# Side-chain preferences of a minibinder against RimM

The target was the ribosome maturation factor RimM from Syntrophobacteraceae, or possibly one domain of it, with the sequence: MDERVWVPVGKVTRAHGVRGDVKILPYGDTLAGFQAGGKMHVRVAGFHALRTLTLTRIRPHGRFLLAGFEELPNPEAAAAIVGGEIVLSEDHLPPTDEGEYYTYQLIGLSVETTAGIPVGTLRAVFDAGSHDIYVVAGRHGKEVLIPAVEDVVTEVDLGRRRMVIDPPEGLIDDL

The starting design was a helical minibinder of 66 residues: RDLKYHKYPLAYIILFANKNGIPPTDDLLEGLRRIGEKAASYNPDDPEDREDLRKATEEFVERLKR

A model of the two together, with the target as the first chain:
Amino acid sequence: MDERVWVPVGKVTRAHGVRGDVKILPYGDTLAGFQAGGKMHVRVAGFHALRTLTLTRIRPHGRFLLAGFEELPNPEAAAAIVGGEIVLSEDHLPPTDEGEYYTYQLIGLSVETTAGIPVGTLRAVFDAGSHDIYVVAGRHGKEVLIPAVEDVVTEVDLGRRRMVIDPPEGLIDDL
Amino acid sequence: RDLKYHKYPLAYIILFANKNGIPPTDDLLEGLRRIGEKAASYNPDDPEDREDLRKATEEFVERLKR
Repeated sequence: MDERVWVPVGKVTRAHGVRGDVKILPYGDTLAGFQAGGKMHVRVAGFHALRTLTLTRIRPHGRFLLAGFEELPNPEAAAAIVGGEIVLSEDHLPPTDEGEYYTYQLIGLSVETTAGIPVGTLRAVFDAGSHDIYVVAGRHGKEVLIPAVEDVVTEVDLGRRRMVIDPPEGLIDDL
Repeated sequence: RDLKYHKYPLAYIILFANKNGIPPTDDLLEGLRRIGEKAASYNPDDPEDREDLRKATEEFVERLKR
């Protein structure tokens, strides 16, 4: 029984070469620490289970990684995982800097103000370029947008599943 | 009229949407991303960049009113 949370960290974009290598587009820096001998888990479109592959070669290739696997000895075998995503168990995610969180950690948090006034449940994280925006589902189907900035989000307590905000006057009316 | 809301690049749009109960529709989110990407690429100490961002923000909010 595997109850682990699996987080996508890169995409297999194409087969490369004749030895079964693939190009992987990393979704950030999480794949930078992988070396030959390590295991990668791939979620392939249309499959219900993860494939676990043994890394034999890995190197940078521009903004991509080129990776070869023991289980994929030729381009036909490599093609089977194209379009899939590399996933990590949440236990193996790199630590974030203080004050940084992965989206899956934030979904479902109870949101309240510094005065203890409930706002709602964090439902989505939207990347708006300059900063993230949290979408908080309040009472009666109302959704509240919260800028994910240090002056507004004052505390995130993942153990208690709680977020505390100090919204500027007028940002959240009628709560 | 309340200068506190100028601290955050998207503050005016967020305030407007919250105050008027505008849900996070595709149109709202796309506009937030477009303005936010402008803000991320601009120099906040440059008055011309600040004015361009202000104008783009006001134009988007005016479209939301219609």

The site lay largely on the target strands bearing F126, I133, V135 and L145, and on the loops around G62, S130, D151 and P168. In the starting model, Y5 and Y8 of the binder's N-terminal loop lay against target P168. Helix 1 of the binder ran across target L145, P147 and L171, while helix 2 covered F126, I133 and S130.

All structures and binding effects described here were computed, and none was measured in the laboratory. Each mutant was made from the running best and compared with it. Mutations always refer to the binder.

## The N-terminal loop

In this binder, Y8→R was predicted to reduce binding. The tyrosine had rested against target V149, D151, V152 and P168, whereas the arginine kept only a salt bridge to D151. Binder R1 also paired with target D166, and binder L3 reached P168. Exposed charge pairs apparently did not repay the loss of an aromatic ring on a mostly nonpolar patch, and Y8 was retained.

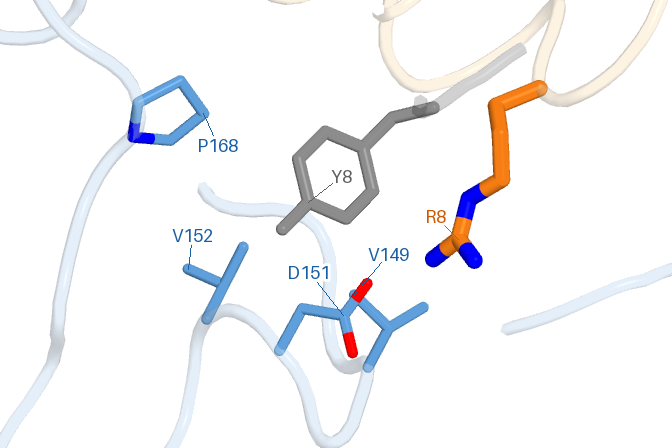
Y8→R beside target V149, D151, V152 and P168, with the old side chain in gray, the new one in orange and target residues in blue. Here and below, any dashes link polar atoms that lie close in one sampled model; the description keeps to bonds found in a majority of the models.

In the Y5→I variant, the binder's modelled hold on the target was weaker. Y5 had lain on target P168, but the shorter isoleucine found no lasting contact, and binder Y8 lost touch with target V149 and V152. Aromatic rings stack well on proline, and this one may also have steadied the loop for its neighbour. The mutation was discarded.

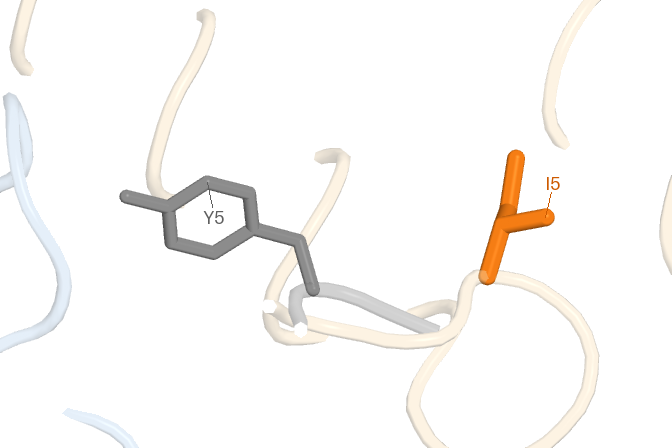
Y5→I, with the old binder superposed on the new pose and no target residue near enough to be drawn.

With L3→F, the binder was predicted to hold the target more firmly. Neither side chain made a persistent contact with the target, and the only other difference was that binder L15 left target G170. The contacts therefore did not explain the gain. This mutant became the running best.

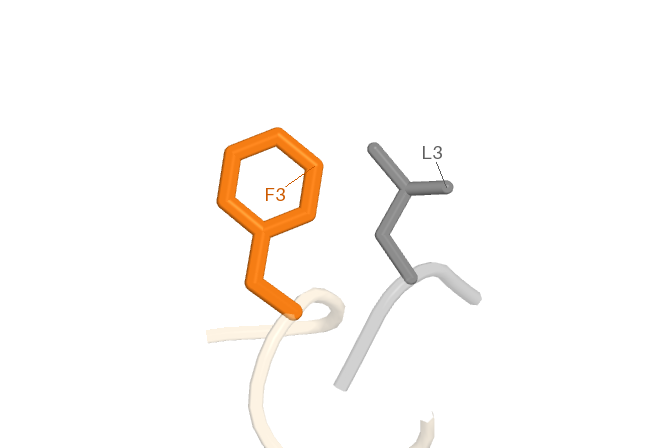
L3→F, with no target residue within drawing distance.

## The two helices facing the target

L29→F, in helix 2, boosted predicted binding. The leucine had touched only target F126, while the phenylalanine also reached G62, R63, V135 and L145. The binder shifted on the target: its L10 met I133, its L15 returned to G170 and its P24 met L145, although its I14 left P147 and its N18 left L145. The broad, flat ring probably filled a largely hydrophobic recess that leucine had only partly occupied. F29 was carried forward.

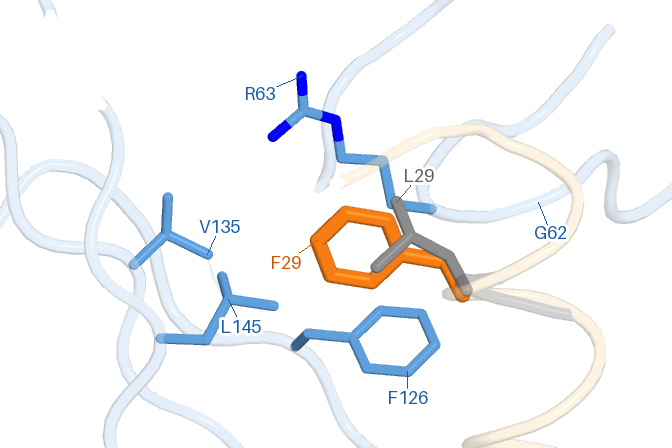
L29→F among target G62, R63, F126, V135 and L145, with the old binder superposed on the new pose.

In the A11→L variant, altered in helix 1, the computed hold was weaker. The alanine had sat on target P147, and the leucine lay on P168 instead. Binder I14 regained P147, and binder N18 reached V144 and the backbone of L145. However, binder L10, I14 and P24 lost target I133, L171 and L145, respectively. In this setting the larger side chain seemed to redistribute the packing without improving it, and the running best kept A11.

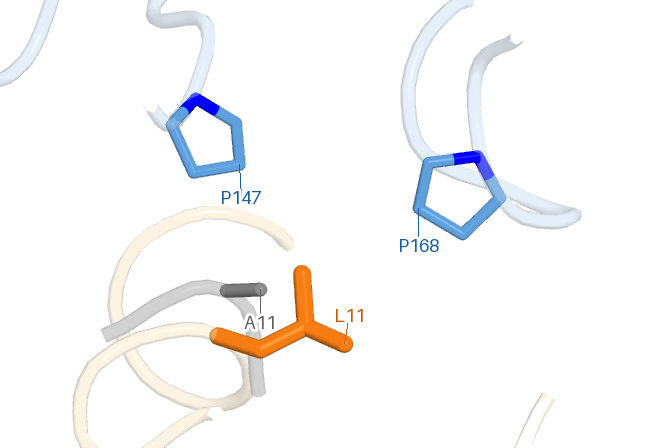
A11→L next to target P147 and P168.

With F29→W, the binder was expected to hold the target far less firmly. The tryptophan still touched target R63, F126, V135 and L145, and exchanged G62 for I133. Meanwhile binder L10 lost I133 and binder P24 lost L145. The indole may have been too bulky to settle without displacing its neighbours, though these modest changes hardly accounted for so large a drop. Phenylalanine stayed.

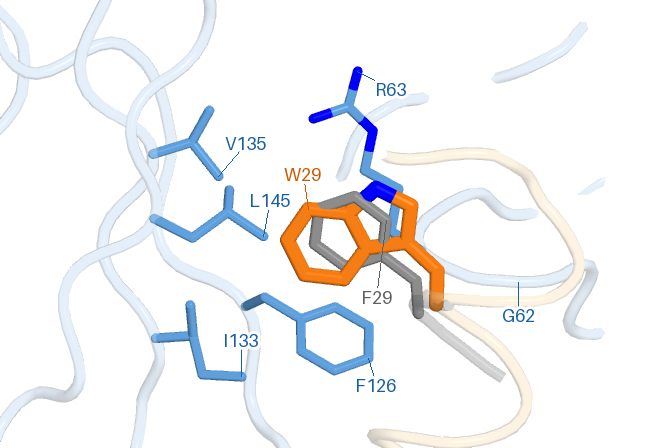
F29→W surrounded by target G62, R63, F126, I133, V135 and L145.

## Helix 3 and the C-terminus

In this binder, F60→L/R66→Q sharply reduced predicted binding. Neither position, in helix 3 and at the chain end respectively, engaged the target before or after. The pose nevertheless moved. Binder I14 and N18 recovered target P147 and L145, while binder L10, P24 and F29 lost I133, L145 and R63. A change in the binder's own packing could have been transmitted to the interface, but the effect could not be assigned to either mutation, and both were dropped.

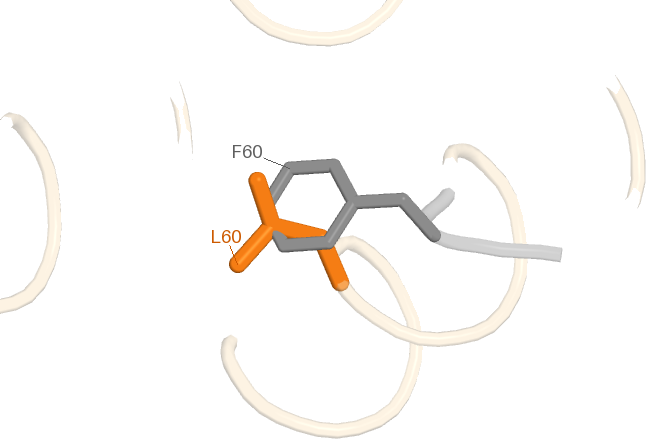
F60→L, with no target residue close enough to appear.

## Helix 1 along the target's L145 strand

In the A11→L/N18→Q variant, the predicted hold on the target was stronger. Where alanine had touched only target P147, L11 now lay among P147, V152 and P168. N18 had hydrogen-bonded to target D173 and the backbone of G170. The longer glutamine instead bonded to the backbones of L145 and L171 and rested against V144 and L145. Binder I14 traded target L171 for P147, binder K19 reached G170, and binder L10 left H131.

Because A11→L alone had been unfavourable, the gain evidently required the glutamine, whose extra reach may have let the helix sit in a way that accommodated leucine. N18→Q was not tested alone, so whether leucine added anything remained open. The double mutant became the running best.

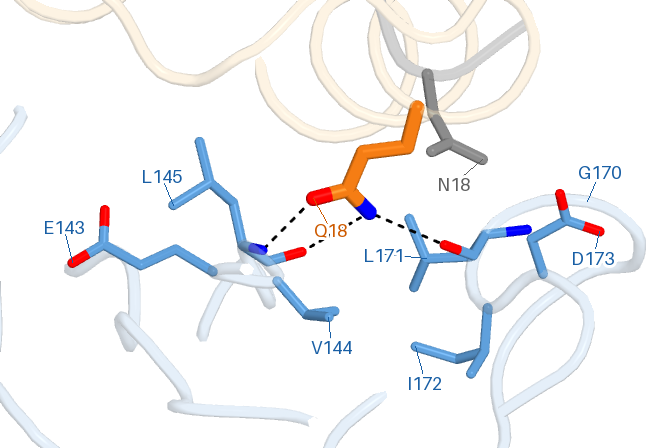
N18→Q with target E143, V144, L145, G170, L171, I172 and D173.

With I14→F, the binder was predicted to hold the target much less firmly. The isoleucine had been seated among target I133, L145 and P147. The mutant could not be placed reliably on the target, so no new contacts could be described. A rigid ring plausibly overfilled a space suited to a compact aliphatic side chain, and I14 was kept.

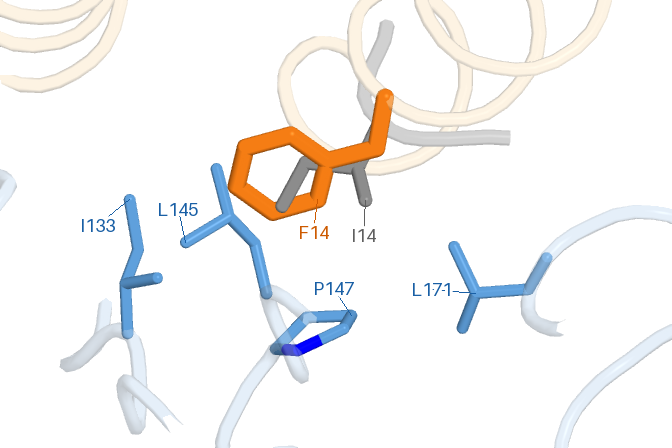
I14→F with target I133, L145, P147 and L171.

## The surface around target F126 and the binder's periphery

F29→K lowered the computed binding. In the running best, the ring contacted target R63, F126, V135 and L145, and of these the lysine kept only F126. The adjacent binder residue, E30, also lost its packing and backbone hydrogen bond with target G62. A narrow, charged chain was probably a poor match for this nonpolar surface, particularly near the positive R63, and it was not adopted.

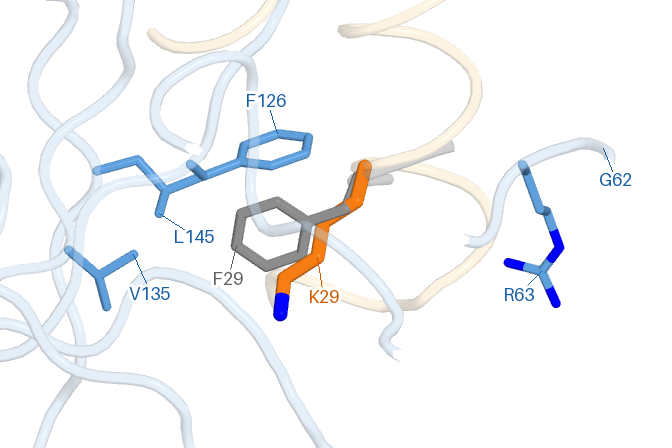
F29→K with target G62, R63, F126, V135 and L145.

In the F29→L variant, which restored the starting residue, the modelled hold was weaker. Leucine reached target F126 and L145 but missed R63 and V135, and binder E30 again left G62. Binder K7 gained a salt bridge to target D151 and binder L10 touched H131, without making up the deficit. The reversion agreed with the earlier result and suggested that hydrophobicity alone was insufficient here. F29 remained.

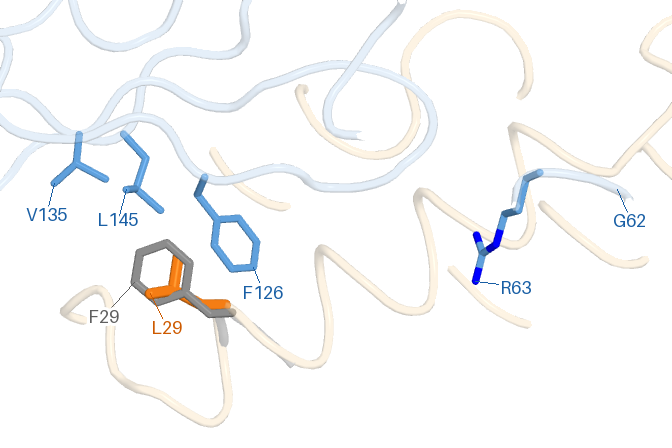
F29→L beside target G62, R63, F126, V135 and L145.

With D2→N/R66→Q, the binder was expected to hold the target about as firmly. Both positions lay in terminal loops and had no stable target contact in either form. The hydrogen bond from binder E30 to the backbone of target G62 disappeared, which implied that this bond mattered little by itself. The tolerance of R66→Q here cast suspicion on F60→L in the earlier pair, although the backgrounds differed and neither was tested singly. The running best was unchanged.

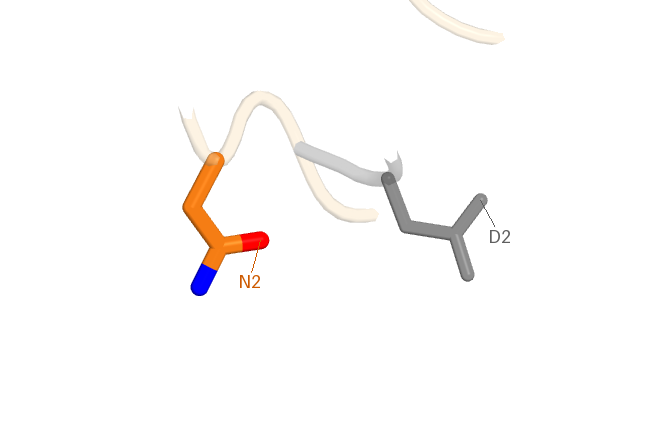
D2→N, with the old binder overlaid on the new pose and no target residue close enough to be shown.

In this binder, D49→E/R50→V did not appreciably alter predicted binding. These helix 3 positions stayed clear of the target, and the contacts elsewhere were preserved. Even the removal of a positive charge was tolerated in this pair, presumably because it lay away from the site. Neither mutation was carried forward.

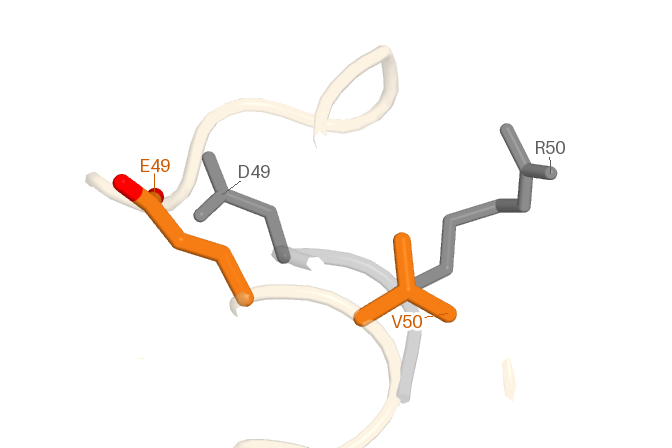
D49→E/R50→V, with no target residue in drawing range.

In the F29→I variant, the computed hold on the target was weaker. Isoleucine retained only target F126, giving up R63, V135 and L145. Binder E30 lost target G62, while binder P24 picked up E143. Isoleucine branches close to the backbone and probably could not extend across the surface that the ring had covered. The mutation was set aside.

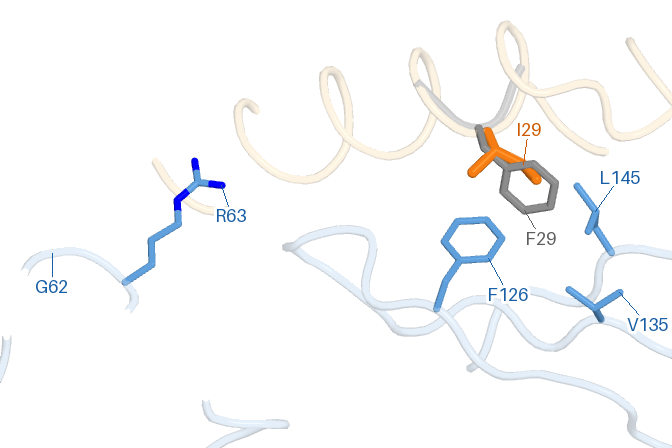
F29→I near target G62, R63, F126, V135 and L145.

With F29→S, the binder was predicted to hold the target far less firmly. Serine likewise touched only target F126, but the disturbance spread to helix 1. Binder L15 left target G170, and binder Q18 lost its packing and backbone hydrogen bond with L145, turning toward L171 and D173. So small and polar a residue probably left the recess empty and loosened both helices on the target. F29 was again retained.

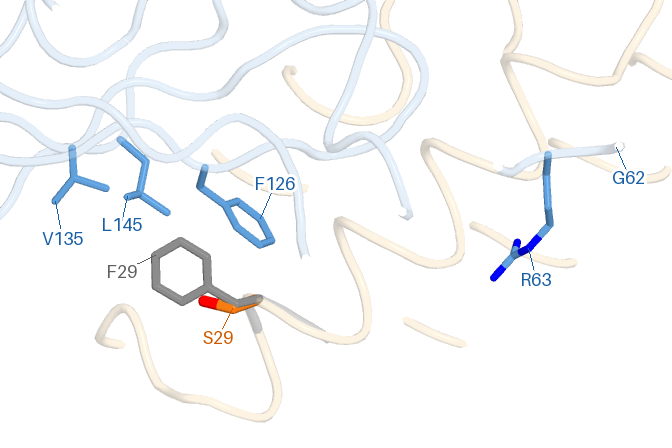
F29→S with target G62, R63, F126, V135 and L145.

## Helix 1 between target P147 and L171

L11→Y was predicted to reduce binding greatly. The tyrosine kept target P147 and P168 but lost V152, which the leucine had reached. Binder L10 gained target H131, and binder R33 hydrogen-bonded to the backbone of D127. The long, polar-tipped ring may have fitted poorly between the prolines, although the loss of V152 seemed a small change for so large an effect. Leucine was kept.

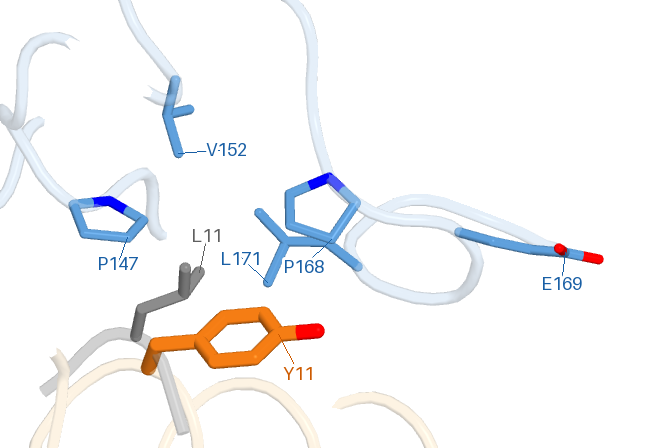
L11→Y among target P147, V152, P168, E169 and L171.

In the L11→A/Q18→E variant, the binder's expected hold was weaker. Alanine touched only target P147, leaving V152 and P168. The glutamate formed a salt bridge with target K142 and rested on L171, but it lay close to the like-charged D173. It also lacked the glutamine's packing on V144 and L145 and its backbone hydrogen bonds, consistent with a carboxylate being unable to donate them. Binder K19 left target G170, and binder L10 gained H131. Either mutation could have contributed to the decline, and neither was adopted.

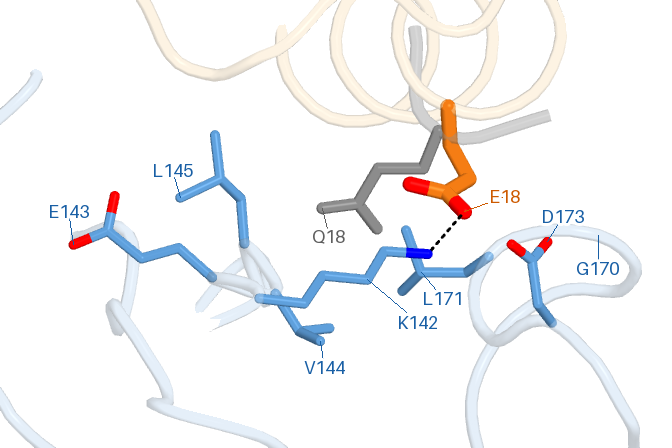
Q18→E with target K142, E143, V144, L145, G170, L171 and D173.

## The interface as a whole

The best design overall carried L3→F/A11→L/N18→Q/L29→F. Its predicted binding was far better than that of the starting design, and its interface was modelled with confidence.

Its sequence was: RDFKYHKYPLLYIILFAQKNGIPPTDDLFEGLRRIGEKAASYNPDDPEDREDLRKATEEFVERLKR

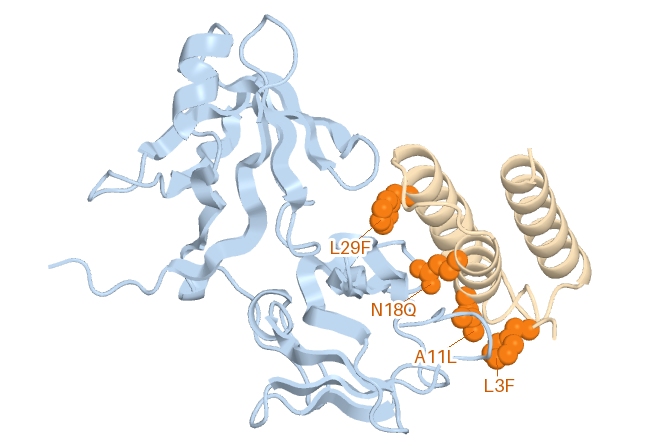
The final complex, with the target in pale blue, the binder in pale orange and the side chains that differ from the start as orange spheres.

The predictions favoured a mainly hydrophobic interface with closely matched side-chain sizes. The clearest preference was for phenylalanine at binder position 29, spanning target R63, F126, V135 and L145. Tryptophan and serine fared much worse there, and leucine, isoleucine and lysine also fell short. On helix 1, the models favoured a compact isoleucine at position 14, against target I133, L145 and P147. They favoured leucine at 11, among P147, V152 and P168, when it was paired with glutamine at 18, whose neutral amide bonded to the target backbone at L145 and L171.

In the N-terminal loop, tyrosine was preferred at positions 5 and 8, with Y8 finally lying on target V149 and hydrogen-bonding to D151. Phenylalanine was preferred at 3, for reasons the contacts did not reveal. Binder L15, L32 and R33 also lined the site, but were never varied.

The predictions argued against aromatic rings at positions 11 and 14, and against trading packing or backbone hydrogen bonds for salt bridges. They also called for caution away from the site, where some mutations were tolerated but F60→L/R66→Q was costly without touching the target.